Designing a minibinder for ribosomal protein bL9

The target is large ribosomal subunit protein bL9 from Candidatus Moranbacteria, possibly just one domain of it. The site is a helical surface where alanines and an isoleucine lie among charged and polar side chains. Every structure and binding outcome described here is computed, not measured.

Target sequence: MKIILLQNINSLGKAGDVKDVSEGYARNFLLPKKLAAVATEEAIRETEAKKSAEKAIENTQLEKLRQLAKKLKDHKIILKSRAKGKKLFGSITVKNIIAEMEKADLAVSEKSIIIKEAIKKTGEYEIKIVLAPGIETKIKLEVTGE

Starting binder, 63 residues: SSKKMIIKMLQNLIDKYEKLIKKLLKMLEKADPGDPKSKKIAKKIVKAAKILQKLNKIFIKMQ

Backbone model:
Amino acid sequence: MKIILLQNINSLGKAGDVKDVSEGYARNFLLPKKLAAVATEEAIRETEAKKSAEKAIENTQLEKLRQLAKKLKDHKIILKSRAKGKKLFGSITVKNIIAEMEKADLAVSEKSIIIKEAIKKTGEYEIKIVLAPGIETKIKLEVTGE
Amino acid sequence: SSKKMIIKMLQNLIDKYEKLIKKLLKMLEKADPGDPKSKKIAKKIVKAAKILQKLNKIFIKMQ
Repeated sequence: MKIILLQNINSLGKAGDVKDVSEGYARNFLLPKKLAAVATEEAIRETEAKKSAEKAIENTQLEKLRQLAKKLKDHKIILKSRAKGKKLFGSITVKNIIAEMEKADLAVSEKSIIIKEAIKKTGEYEIKIVLAPGIETKIKLEVTGE
Repeated sequence: SSKKMIIKMLQNLIDKYEKLIKKLLKMLEKADPGDPKSKKIAKKIVKAAKILQKLNKIFIKMQ
């Protein structure tokens, strides 16, 4: 029985793949749970519509990330932290940076911010932000004592 | 300026079509595959996706 997968299934394939499976597996598991559809012209059309829509949305989201990277490029944020001289009592965390960026109306995920070495002193730093593969930028961070 | 206003209108349209497509995809997922309603939903999705791609191209070109 030929079916079209409606979603990714690790042991079987990707959404949109046409597979030949046992009739029992299709009728008792794949079809009732809407994990697959019978490979009719209607099912193929629906799969192609879904693929086209997902690609259009993905391209829109990538362009939004490219615009965010432009906005972030060389943007300067200032963090005040407790210090004795130039030494901070603790290190600057990703959460501290995000909180400060939110004040500037810049929404960035924690996973996007790359801190290679702990920031334990006052001074100026460049922080790498990776929004997606091939979409990255740097912000400027000034850490001052309070 | 008129350019900044056009860009903002474009962004609003892009967001509107993105939401519409997501809603239509959810409706298609819940519909029975043989239902005539599913065929109409799939046609709307294709049309909306083409419009969204066109809007994106215009948006990129205006940067």

The binder initially lays two helices along the target from R45 to Q67. Its I21, L25 and L52 cover the patch around target A53, A56 and I57, while its D15 and E18 form salt bridges with target K64. Substitutions always refer to the binder, and each variant is built on and compared with the best design so far.

It seems from the prediction that E18F+K22L is favorable to binding. In the first helix, F18 gives up the glutamate's salt bridge to target K64 but spreads across target I57, T60 and Q61. L22 meets target I57 as the lysine did, now without a charge. Better nonpolar cover of that isoleucine probably helps, though neither substitution is tested alone. Both are carried forward.

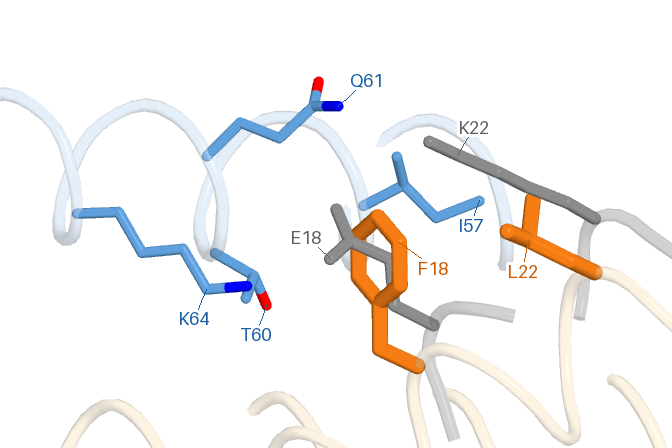
E18F+K22L beside target I57, T60, Q61 and K64, with old side chains gray, new ones orange and target residues blue. In every panel, a dashed line is a polar contact in that particular model; some don't hold up in repeat predictions, and the text doesn't count them.

The P33L+K39R+Q53E variant shows better predicted binding. In the binder's loop, P33 only grazed target E42, whereas L33 reaches target A37, A43 and E46. In the second helix, K39 sat near the like charge of target R45, while R39 pairs with target E42. E53 stays against target A56 but loses the glutamine's hydrogen bond to target N59. The backbone of binder G34 also gains a hydrogen bond to target E46. The loop's grip and the improved charge pairing may both contribute, and all three substitutions are kept.

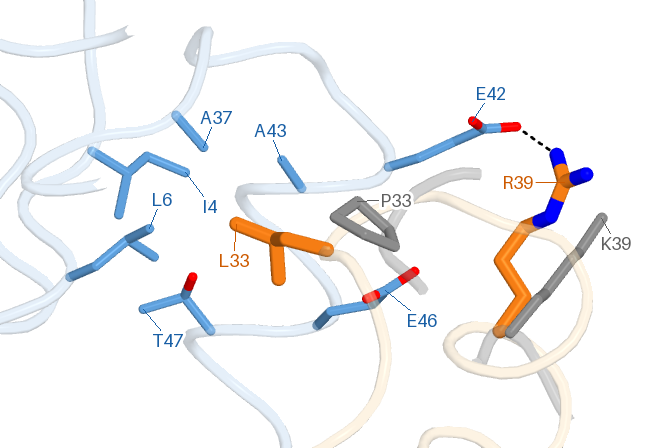
P33L+K39R near target A37, E42, A43 and E46, with the old binder laid onto the new pose.

There is reason to expect that L25Q+N56D makes binding much weaker. Binder L25 lay against target K50 and A53, and N56 hydrogen-bonded to target T60. The variant has no reliable placement on the target, so the cause can only be inferred: a polar amide in a nonpolar contact, a new charge beside the threonine, or both.

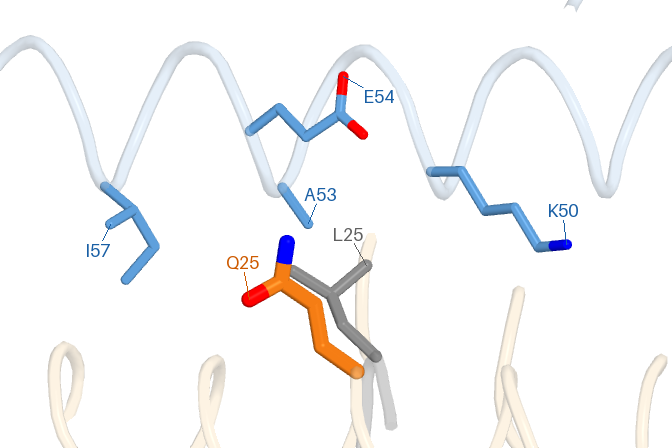
L25Q near target K50, A53, E54 and I57.

The computed outcome of A42L+I45A is an essentially unchanged complex. In the second helix, L42 extends the alanine's contact with target E46 to target A49 and K50, while A45 shortens a side chain that was hardly engaged. Binder L33 loses target A43 and E46, so gains and losses may cancel. The pair is not kept.

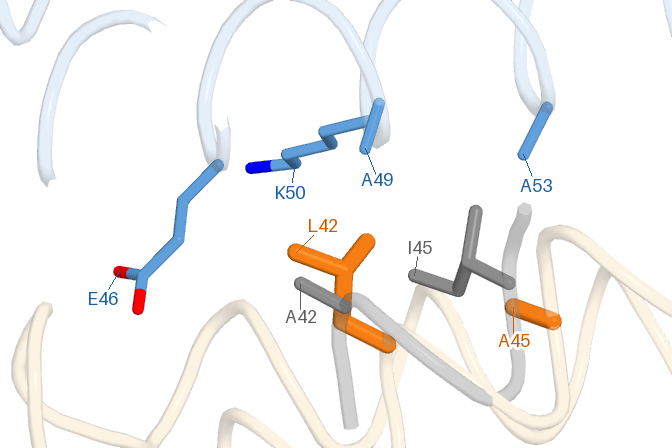
A42L+I45A near target E46, A49, K50 and A53.

In the model, R39H seems inconsequential for binding. The salt bridge to target E42 gives way to a backbone hydrogen bond with target E46, which suggests that the bridge is dispensable. R39 stays.

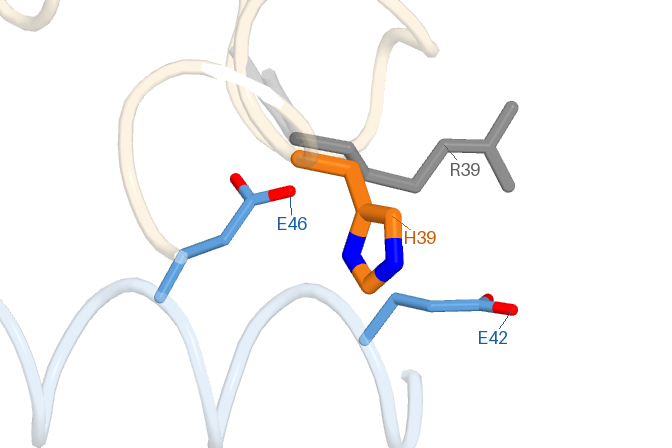
R39H near target E42 and E46.

The L25E+A49I+L52Q variant shows far poorer predicted binding. Binder L25, A49 and L52 covered target K50, A53 and A56, and without them no dependable complex emerges. Those target alanines offer no side-chain partner for a charge or an amide, and the isoleucine may crowd the interface, but the effects cannot be separated.

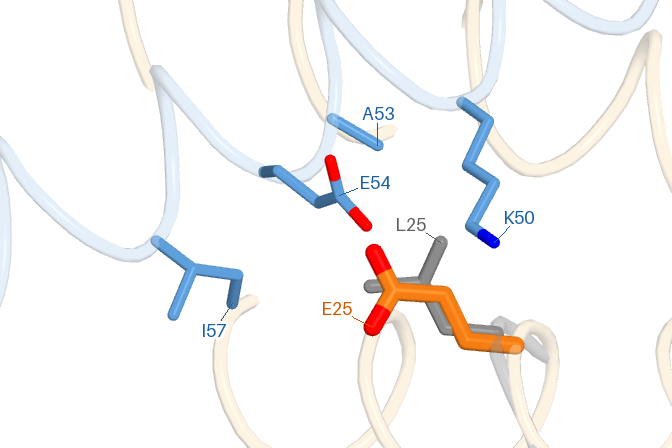
L25E near target K50, A53 and I57, with the variant laid onto the earlier pose.

I21A+L28F is expected to make binding neither stronger nor weaker. In the first helix, A21 keeps target I57 but loses target A53, while F28 rests on target E46 and K50, which the leucine only brushed. Binder L25 and L52 also pick up target I57, perhaps compensating for the smaller residue at 21. Neither substitution is adopted.

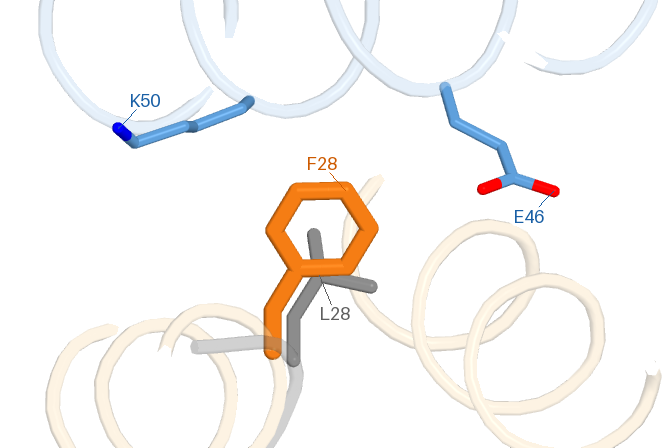
L28F near target E46 and K50.

The predicted outcome of N56H is a less stable complex. The histidine preserves the hydrogen bond to target T60 and adds contact with target E63. However, binder A49 loses target A53, E53 loses target A56, and L33 loses target A37. The larger ring may shift the binder away from its close fit, so N56 remains.

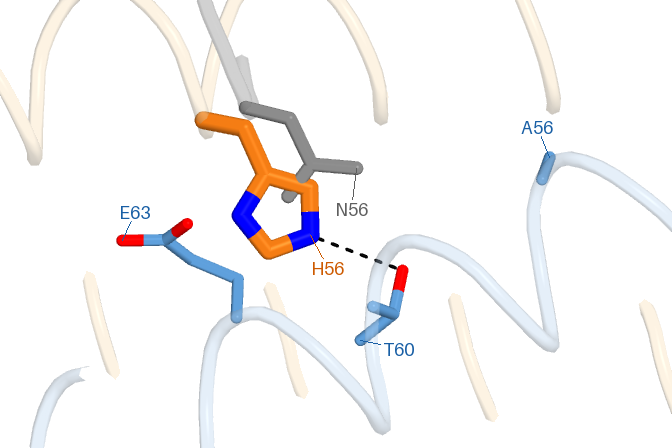
N56H near target A56, T60 and E63.

It seems that A49L is strongly unfavorable to predicted binding. Binder A49 touched target A53, and the leucine adds target S52. Around it, though, binder V46 loses target A49, L52 and E53 lose target A56, and E29 approaches the like charge of target E54. Leucine is probably too long for this gap between the helices.

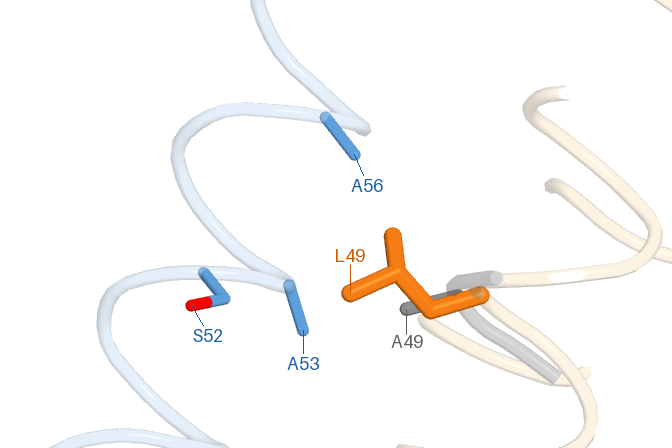
A49L near target S52, A53 and A56.

The I21N+L25E+V46E variant shows much poorer binding in the prediction. The original side chains formed a nonpolar surface against target A49, K50, A53 and I57, and their polar replacements yield no trustworthy pose. The likely cost is stripping water from polar groups with little to bond to, though no single substitution can be blamed.

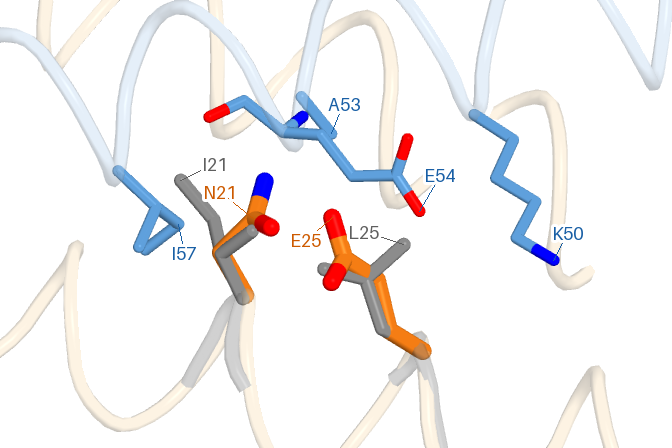
L25E and I21N near target K50, A53 and I57, with the variant laid onto the earlier pose.

There is reason to expect much weaker binding from F18N+L33Y. N18 retains target I57 but gives up the ring's contacts with target T60 and Q61. Y33 keeps the leucine's partners and adds target L6. Lost coverage at 18 is the more visible explanation, although the tyrosine could also be a poor fit.

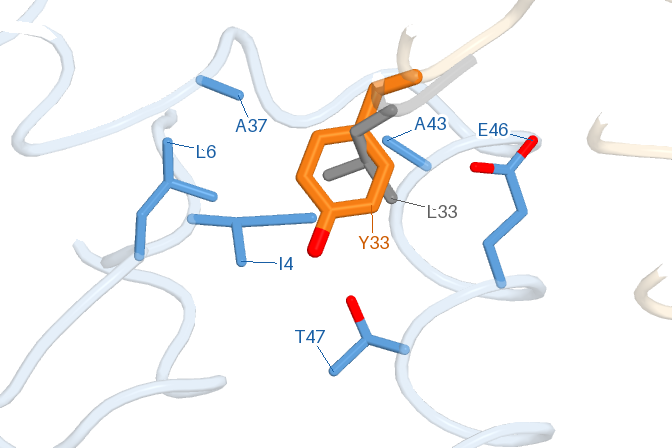
L33Y near target L6, A37, A43 and E46.

The modelled outcome of R39Q+A42F+N56I is a greatly destabilized complex, with no well-defined pose. The substitutions remove the salt bridge to target E42, put a large ring where alanine met target E46, and eliminate the side-chain hydrogen bond to target T60. Since R39H is tolerated, positions 42 and 56 are the likelier sources of trouble.

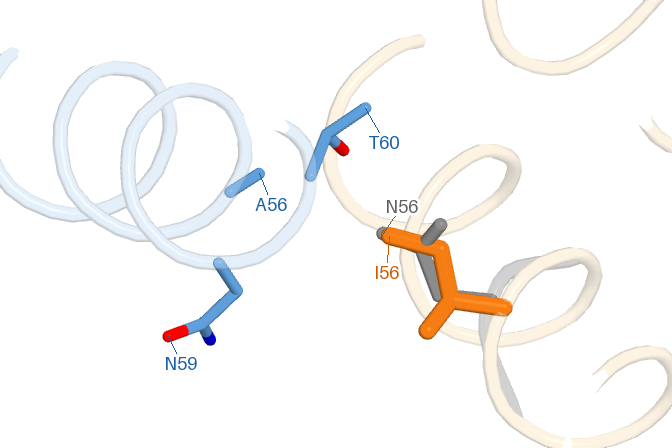
N56I near target A56, N59 and T60, with the variant laid onto the earlier pose.

I14Y seems highly unfavorable to computed binding. In the first helix, I14 only skims target T60, yet the tyrosine variant has no reliable docked position. So light a contact does not explain the result, though the ring might crowd the target or disturb the binder's own fold.

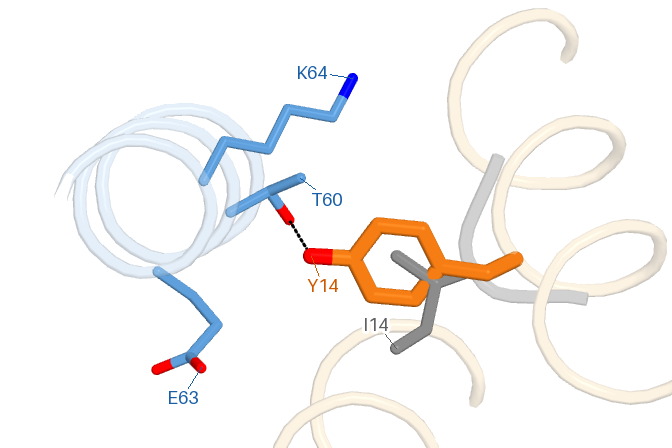
I14Y near target T60, E63 and K64.

The L52E variant shows far poorer predicted binding. Binder L52 rested on target A56, and with glutamate there the model finds no convincing complex. This lone substitution suggests that a charge is badly accommodated against the nonpolar center of the site.

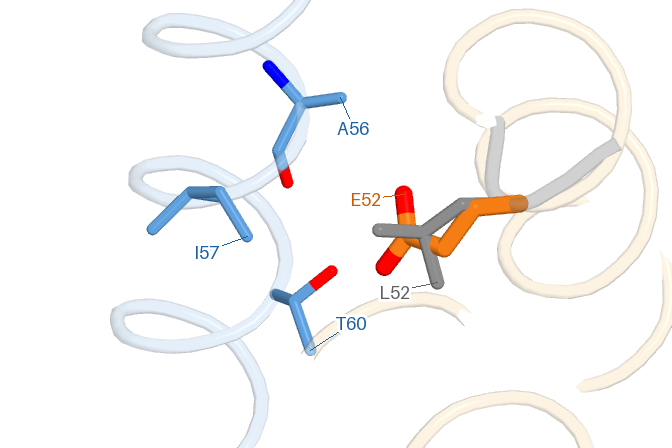
L52E near target A56, I57 and T60, with the variant laid onto the earlier pose.

L22Y is expected to make binding much weaker. The leucine sat snugly against target I57, which the tyrosine scarcely reaches, and binder L33 loses target A37. A flat ring may fit this spot less well than a flexible aliphatic chain, although these changes only partly account for so large a drop.

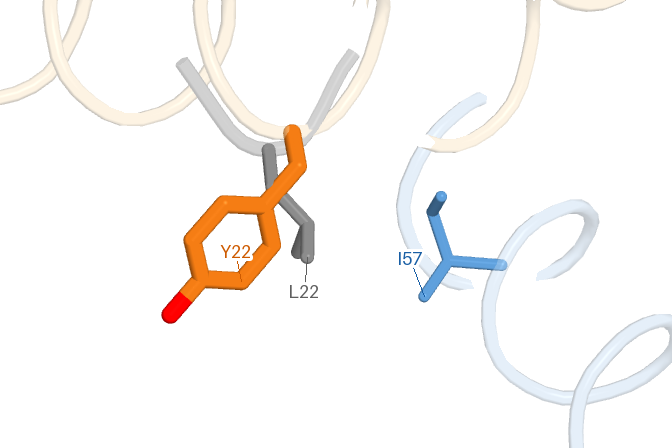
L22Y near target I57.

The predicted outcome of A49V is a more stable complex. Like the leucine tried here, valine adds target S52 to the contact with target A53, and binder V46 and E53 again lose their contacts. This time, however, binder L52 holds on to target A56, and I45 gains target A49. The shorter side chain seems to fill the gap without forcing it open. V49 is carried forward.

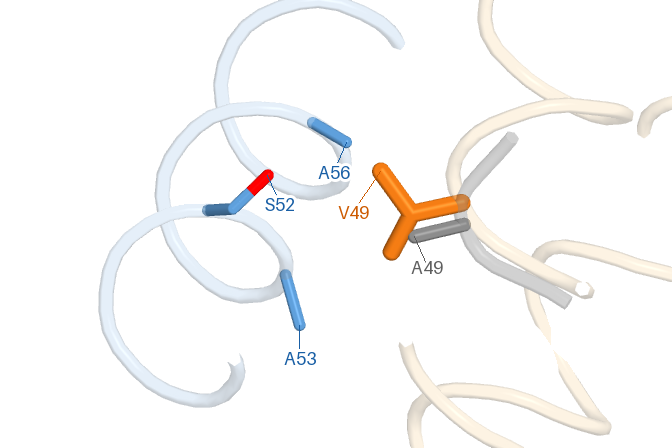
A49V near target S52, A53 and A56.

It seems that A42V+F59S is favorable to predicted binding. V42 touches target E46 as the alanine did, while S59, late in the second helix, gives up the phenylalanine's contacts with target E63 and Q67. Elsewhere, binder L28 gains target E46, L33 gains target I4, and Q63 gains target Q67. The direct contacts do not explain the improvement, which may come from a small reseating of the binder. Both substitutions are kept.

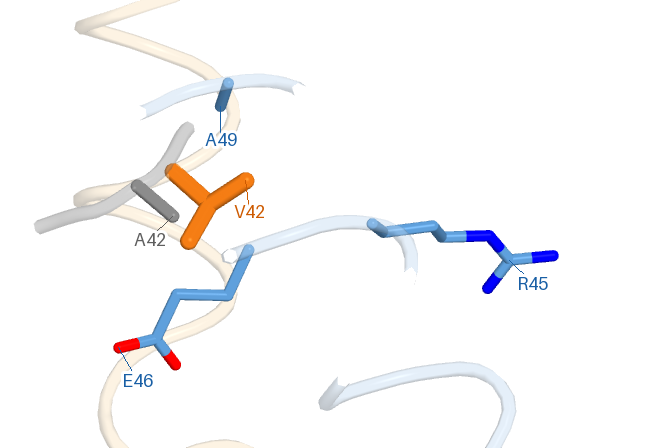
A42V near target R45, E46 and A49.

The Q11S+I21F+L52W variant shows much poorer computed binding. S11 loses a faint contact with target K64, and F21 keeps target I57 but loses target A53. W52 leaves target A56 for target I57, T60 and Q61, while binder F18 loses the latter two and D15 loses its salt bridge to target K64. Despite new hydrogen bonds elsewhere, the added bulk appears to displace a better arrangement.

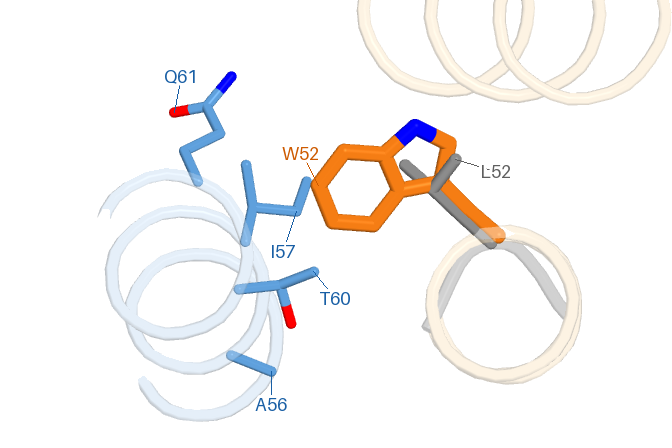
L52W near target A56, I57, T60 and Q61, with the old binder laid onto the new pose.

The best design overall carries E18F+K22L+P33L+K39R+A42V+A49V+Q53E+F59S. It is predicted to bind far better than the starting design, with a confidently modelled interface.

Final binder: SSKKMIIKMLQNLIDKYFKLILKLLKMLEKADLGDPKSRKIVKKIVKAVKILEKLNKISIKMQ

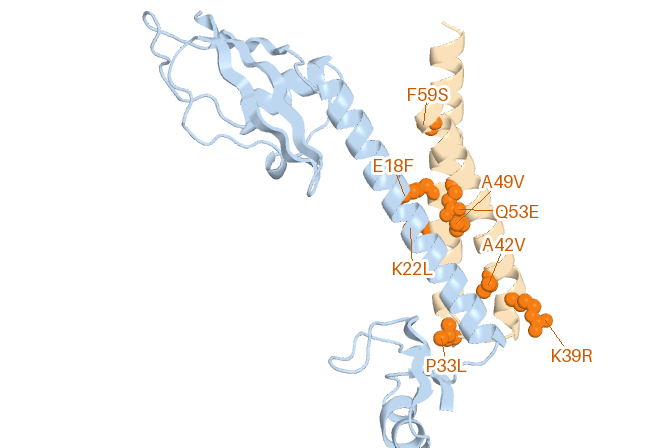
The final complex, with the target pale blue, the binder pale orange and side chains that differ from the start as orange spheres.

The predictions favor a closely fitted nonpolar surface over target A53, A56 and I57. On the binder, that means leucines at 22 and 52 and valine at 49, where alanine does less well and leucine far worse. F18, I21 and L25 complete the surface, although the evidence for each comes from combined substitutions. At one end, binder L33 reaches target I4, L6, A43 and E46, supported by the G34 backbone hydrogen bond. Toward the other, asparagine at 56 bonds to target T60, and D15 pairs with target K64. The salt bridge from binder 39 and the ring at 59 both appear dispensable. The changes to avoid are a charge at 52, tyrosine at 14 or 22, histidine at 56, and probably polar residues at 25 or extra bulk that pushes the helices apart.